Tuning a helical minibinder against a carboxypeptidase regulatory-like domain

A phenylalanine on one of the target's strands is the landmark of this site, which also offers several methionines and acidic side chains. The target is a carboxypeptidase regulatory-like domain-containing protein from Pirellulaceae, possibly just one domain of it.

Target sequence: MFLLLAVGLFAGCMGGAGDRPDTGKVTGVVTLDGSPLEGATVMFQPTEGRPSAGETDSSGKYVLMYSVDVEGAKVGQHTVTISKENQKFDGDGELTSSKETVPSKYNQKTELSEEVASGENTIDFPLTSK

Starting binder, 70 residues in three helices: DEETEKVMLYVKVSKQIRILMKEAEKKPDSEEKIRAVEEYFERLLKMIKEGKSEEEVMEVVKELAKIVMN

Co-folded model of the target and the binder:
Amino acid sequence: MFLLLAVGLFAGCMGGAGDRPDTGKVTGVVTLDGSPLEGATVMFQPTEGRPSAGETDSSGKYVLMYSVDVEGAKVGQHTVTISKENQKFDGDGELTSSKETVPSKYNQKTELSEEVASGENTIDFPLTSK
Amino acid sequence: DEETEKVMLYVKVSKQIRILMKEAEKKPDSEEKIRAVEEYFERLLKMIKEGKSEEEVMEVVKELAKIVMN
């Protein structure tokens, strides 16, 4: 419920901000071996400029943020990383994390590259664990 | 730069808020805990926009986590 409201606000933004000369809106779905990959960080690093990032929801859907208030990514070529640390809170409110579960070819040794156009971009990542 | 740091902190907090909301929904006093998660998330977003440090932001997340998990 709470997360749907936040996503709905950004998902309801129709193209206007994404049509600015410097950025395009980017959304998509991430799967690992055919299953939605929830709680992953998706980062688009442009050739020049600052990156955009988002997190995947329970259906594997992400929305990139260029800034806290601005959805999108810089127009142009990006190197992409996708990573996930499973996180849990214990009874004392302390956070614990497990190690990376996404293959290194999608993060530390990323082979992912994508082009962002002005306007709206839907870019899916069907990852495999091999 | 400062905007990159804010976005990365926003993503980190958003992920932790998602976890805490799922935990809150499981609790016997779920309505109260869900409301706390919502109120804290608004506070956390404001702190991030204002440029509060990651340490300051994570301390508030930890406070919320204690509320939700107990």

The structures and binding effects below may look reasonable, but all were computed and none was measured.

At the start, binder helix 1 ran across the target's strands, past Thr41, Met43 and Glu55. Helices 1 and 3 together enclosed target Phe89, while helix 2 reached the target loop carrying Val68 and Asp69. Each mutant was made from the best design at that point, called the parent.

1. With N70H, the binder was predicted to bind about as readily as before. Its terminal Asn70 had hydrogen-bonded to the backbone of target Gly91, whereas histidine found no lasting partner. That bond apparently mattered little, as is common at a mobile chain end. The parent stayed.

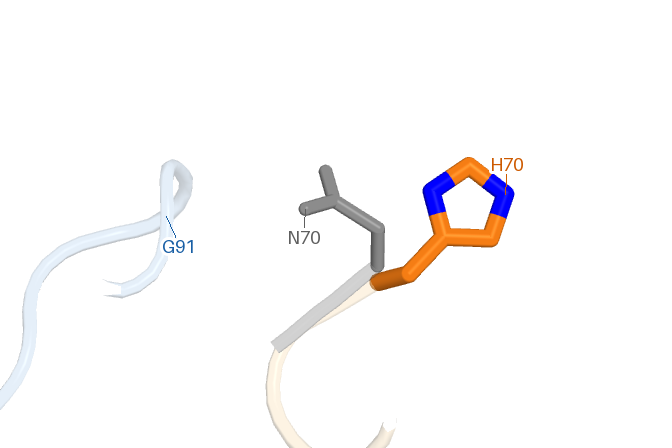
N70H beside target Gly91, with the old side chain gray, the new one orange and target residues blue. Throughout, dashed lines are the polar contacts of just the one model drawn; the text goes by what most predictions agree on, which may be fewer bonds.

2. Versus the parent, F41M bound about equally well in the prediction. Neither side chain at this helix 2 position held a contact with the target. The hydrogen bond from binder Ser14 to target Glu55 disappeared at no evident cost, and the mutation was not kept.

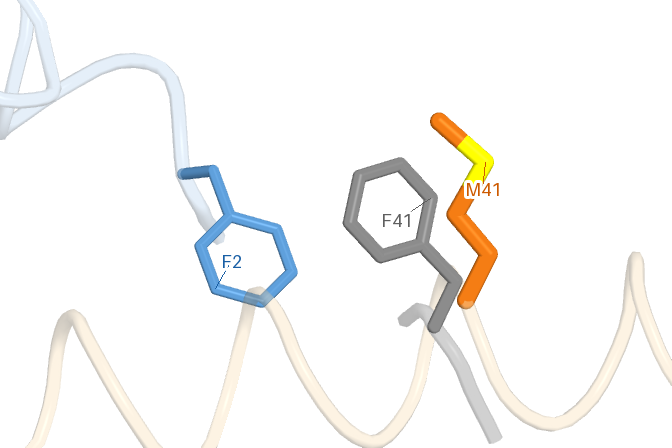
F41M, shown with target Phe2.

3. The S14K mutant was predicted to bind far more avidly than the parent. On helix 1, serine's hydrogen bond to target Glu55 gave way to a lysine that both lay against the glutamate and formed a salt bridge with it. Binder Val11 also gained contact with Glu55. Lysine's reach and positive charge probably suited this acidic strand residue, and the mutant became the parent.

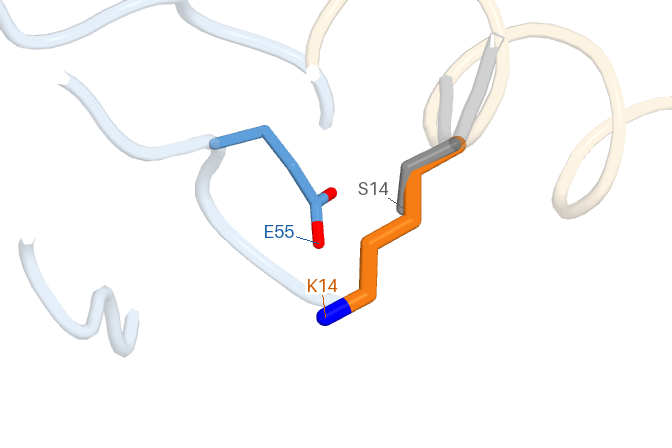
S14K beside target Glu55.

4. When K15N was introduced, the modelled complex was tighter. Binder Lys15 had hydrogen-bonded to target Thr41 and rested against Glu55, while asparagine sat against Gly39 and Glu55. Binder Val11 picked up Thr41, and binder Arg18 left Asp57 and switched its salt bridge from Glu55 to Glu38. A compact, neutral amide may have fitted better beside the new Lys14. K15N was carried forward.

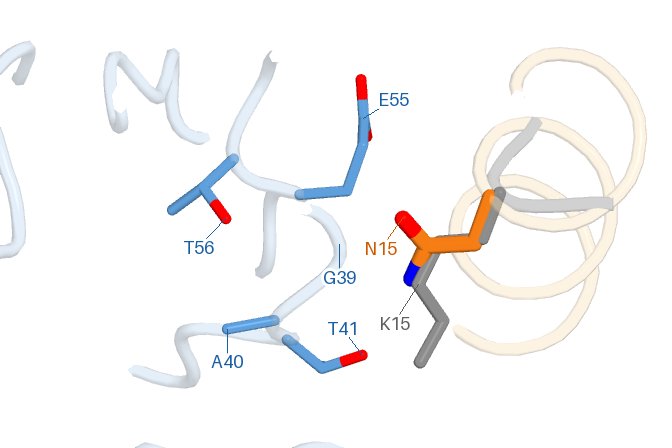
K15N among target Gly39, Thr41 and Glu55.

5. With K14H made, binding was expected to be far poorer. Histidine still touched target Glu55 and hydrogen-bonded to it, but the lysine's salt bridge was gone, and binder Asn15 lost target Gly39. A renewed bridge from binder Arg18 to Glu55 did not compensate, suggesting that the charge mattered specifically at position 14. Lys14 stayed.

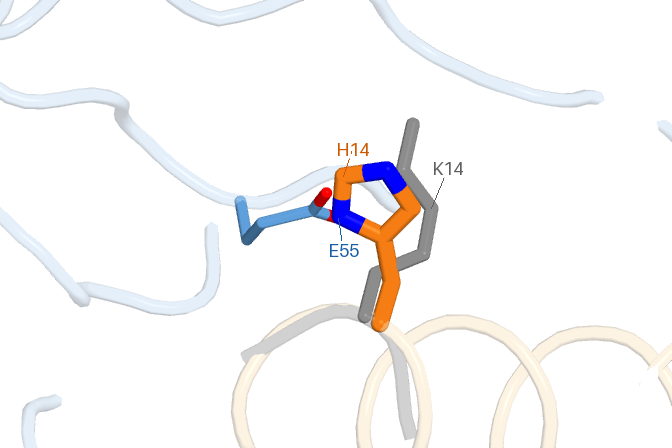
K14H beside target Glu55.

6. Carrying Y10L/Q16L/I67K, the binder was predicted to bind more readily. Binder Gln16 had touched only target Phe89, but leucine also reached Gln87 and Leu95, a plausible match for this largely nonpolar patch. Position 10 touched target Val68 before and after, and position 67 on helix 3 had no stable contact either way. Elsewhere, binder Glu3 gained target Ser67 and a hydrogen bond to the Val68 backbone. Leu16 is a tempting explanation, but it was never tested alone. All three mutations entered the parent.

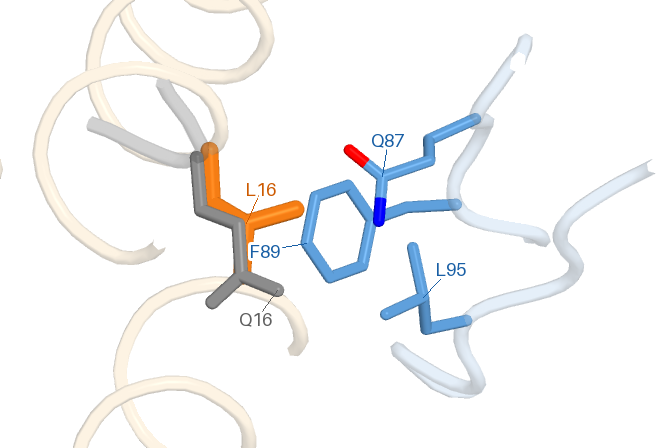
Q16L with target Gln87, Phe89 and Leu95.

7. Compared with that parent, N15S was computed to bind worse. Binder Asn15 by now hydrogen-bonded to the backbone of target Gly39 and fitted against Gly39 and Glu55, both of which serine merely grazed. The neighbouring Lys14 also lost its salt bridge. Serine was probably too short to support this arrangement, so Asn15 remained.

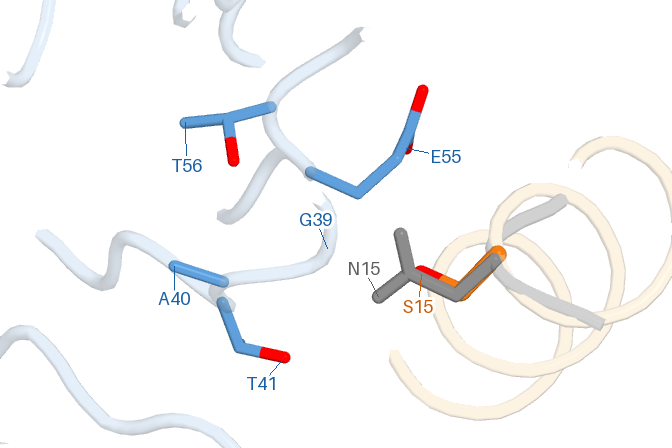
N15S among target Gly39, Thr41 and Glu55.

8. The K62R mutant was likely to bind about as well as the parent, by prediction. On helix 3, Lys62 had formed a salt bridge with target Glu94, while arginine made no persistent contact. Either that bridge contributed little, or a new hydrogen bond from binder Arg18 to the target Thr56 backbone offset its loss. The parent was unchanged.

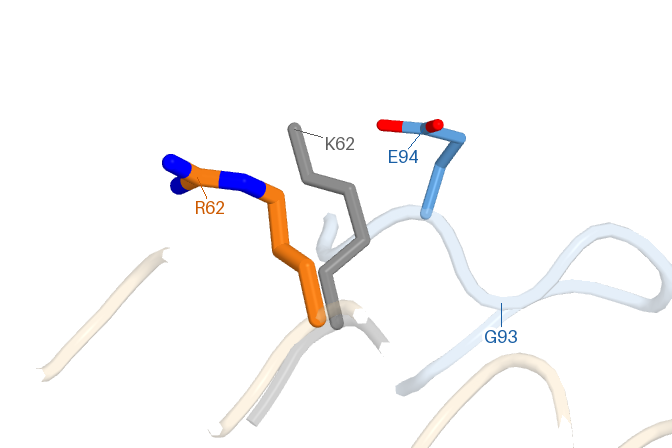
K62R near target Gly93 and Glu94.

9. When V11F/N15K/I19K went in, the predicted complex was far weaker. Binder Phe11 exchanged valine's contact with target Thr41 for Met65, Lys15 kept the Gly39 backbone bond and added one to Thr41, and Lys19 lost isoleucine's contact with Phe89. Binder Lys14 also came away from Glu55 entirely. Crowding over the strands and a charge beside the aromatic ring are both plausible causes, but they could not be separated. None of these mutations was kept.

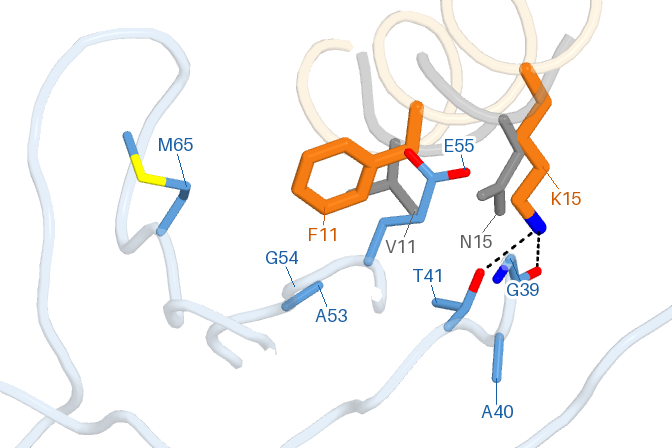
V11F and N15K with target Gly39, Thr41, Glu55 and Met65.

10. With K6E/N15Y/K66Y made, binding was expected to be much poorer. Yet each new residue found partners on the target: Glu6 took Ser67 and the Val68 backbone, Tyr15 reached Gln87 and the Glu85 backbone, and Tyr66 leaned on Asp92. In exchange, position 15 lost its Gly39 hydrogen bond and binder Glu3 lost its hold on Ser67 and Val68. These trades do not clearly explain so large a drop. The set was discarded.

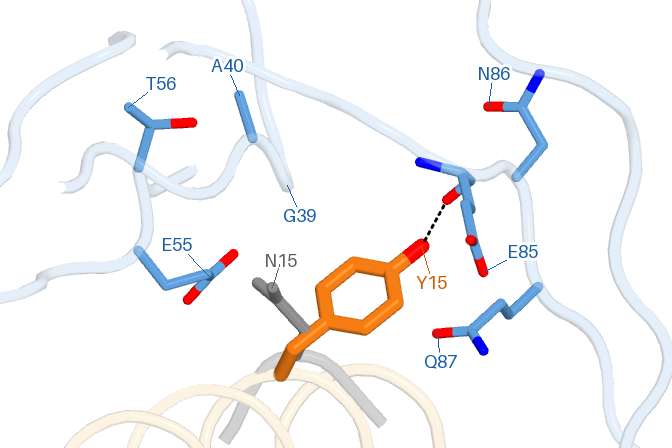
N15Y with target Gly39, Glu55, Glu85 and Gln87.

11. Given V7L, the binder was predicted to bind much as before. Early in helix 1, Val7 had touched target Ser67, and leucine instead reached Ser52, Ala53 and Met65. Binder Glu3 lost Ser67 and its Val68 backbone bond, and Val11 lost Glu55, so gains and losses may have cancelled. Val7 stayed.

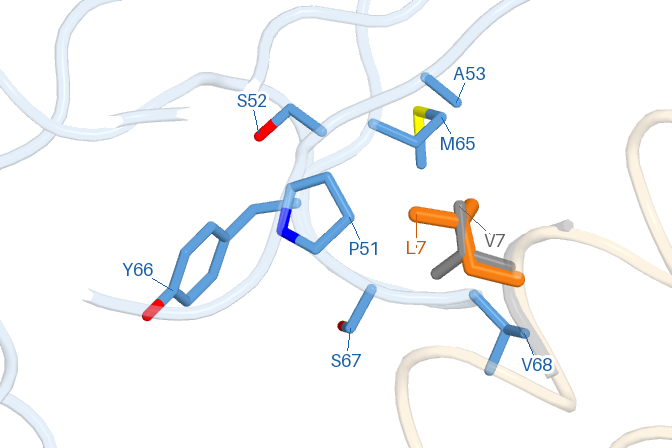
V7L among target Ser52, Ala53, Met65 and Ser67.

12. Versus the parent, K14S/N15K/L16A bound far worse in the model. Binder Ser14 only brushed target Glu55, Lys15 traded Gly39 for Thr41, and Ala16 retained Phe89 but lost Gln87 and Leu95. The result fitted the earlier single mutants at positions 14 and 15, though alanine's share remained unknown. The parent was retained.

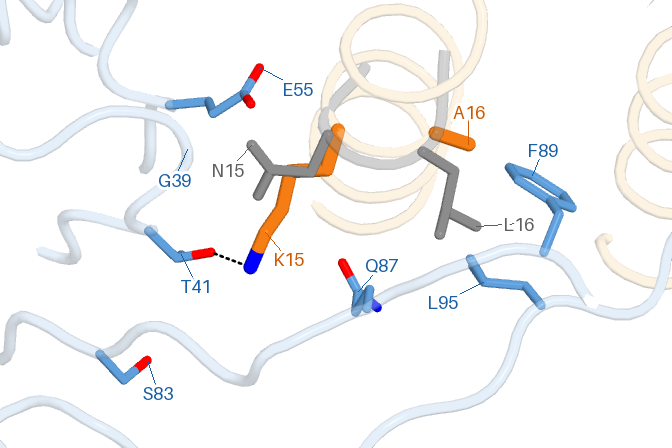
N15K and L16A with target Gly39, Thr41, Glu55, Gln87, Phe89 and Leu95.

13. The K14F mutant was expected to bind far less avidly than the parent. Phenylalanine still lay against target Glu55 but could not pair with its charge, and binder Leu16 lost target Gln87. As with histidine, simply touching the glutamate seemed insufficient, and lysine was kept.

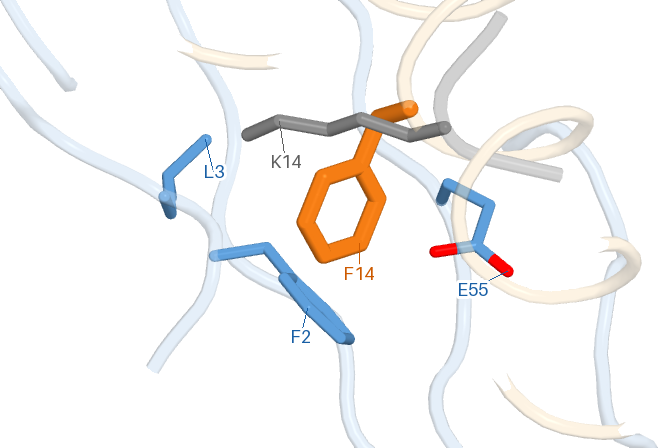
K14F with target Glu55, Phe2 and Leu3.

14. When V7W was introduced, the computed complex was much weaker. Tryptophan hydrogen-bonded to the backbone of target Pro51 and spread over Pro51, Met65, Ser67 and Val68. However, the binder shifted on the target, its Glu3 losing Ser67 and Val68 and its Val11 losing Gly54. The ring was probably too bulky for helix 1 to sit as before, and it was not adopted.

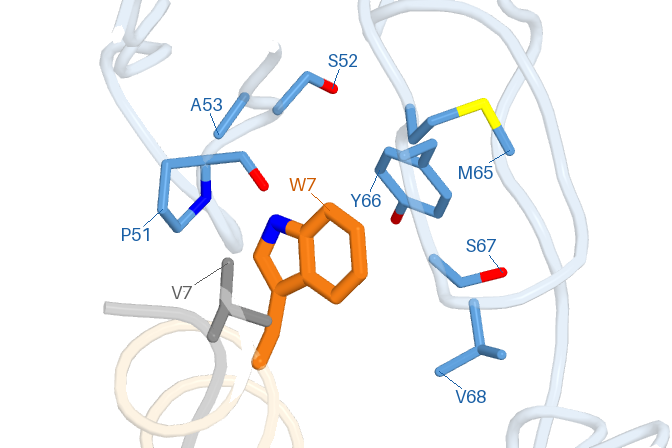
V7W among target Pro51, Met65, Ser67 and Val68.

15. With V7H made, binding was predicted to be far poorer. Histidine touched target Ala53 and the loop from Met65 to Val68, but binder Val11 lost Ala53 and Gly54. Binder Glu3 lost its backbone bond too, although that had also happened with the tolerated leucine. Displacement of Val11 from Gly54, seen with both rings, was therefore the likelier cause. Val7 again stayed.

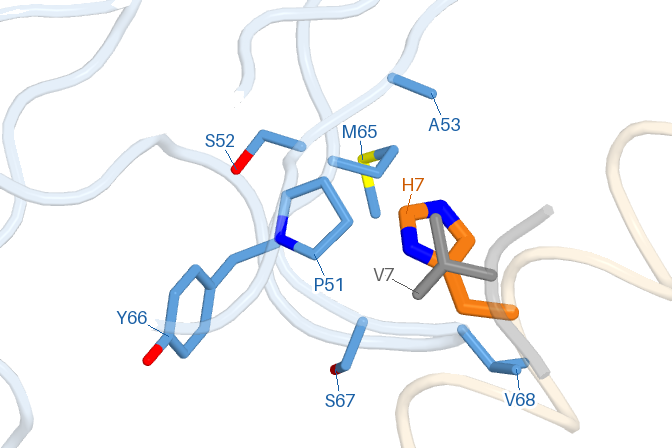
V7H among target Ala53, Met65, Tyr66, Ser67 and Val68.

16. Bearing M58I, the binder was modelled to bind about as readily as before. Met58 on helix 3 had only skimmed target Leu95, and isoleucine made no lasting contact, so there was probably little to lose. The parent stood.

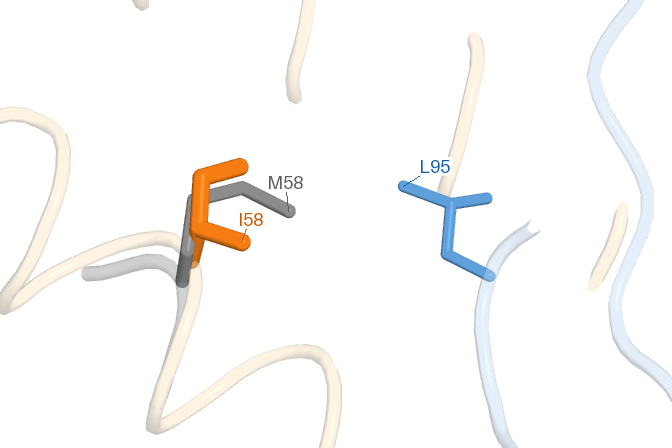
M58I near target Leu95.

The best design overall was mutant 6, which carried Y10L/S14K/K15N/Q16L/I67K and was predicted to bind far better than the start.

Final sequence: DEETEKVMLLVKVKNLIRILMKEAEKKPDSEEKIRAVEEYFERLLKMIKEGKSEEEVMEVVKELAKKVMN

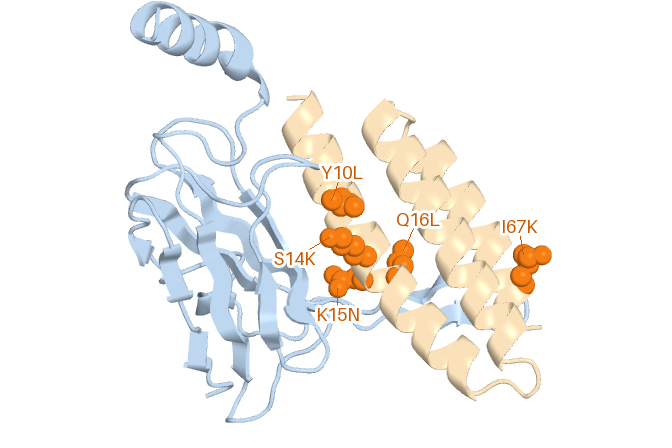
The whole final complex, with the target pale blue, the binder pale orange and side chains changed from the start as orange spheres.

For this target, the predictions favor a helix seated closely on the strands, with lysine at binder position 14 pairing with target Glu55. Serine, histidine and phenylalanine all fell far short there. Next door, they favor the mid-sized amide of Asn15, which can reach the Gly39 backbone, over serine or lysine. Compact aliphatic residues appear to suit positions 7 and 11, although position 11 was only varied in combination.

Around target Phe89, the favored design placed nonpolar Leu16, Ile19, Leu20, Val61, Ala65 and Met69, whose individual contributions were not isolated. Binder positions 41, 58, 62 and 70 each tolerated the one substitution tried. The predictions argue against removing the charge at position 14 or putting a ring at 7 and, more tentatively, against aromatics at 11 or 15 and a charge at 19. Extra contacts from a bigger side chain offered no predicted benefit when neighbouring residues lost their hold on the strands.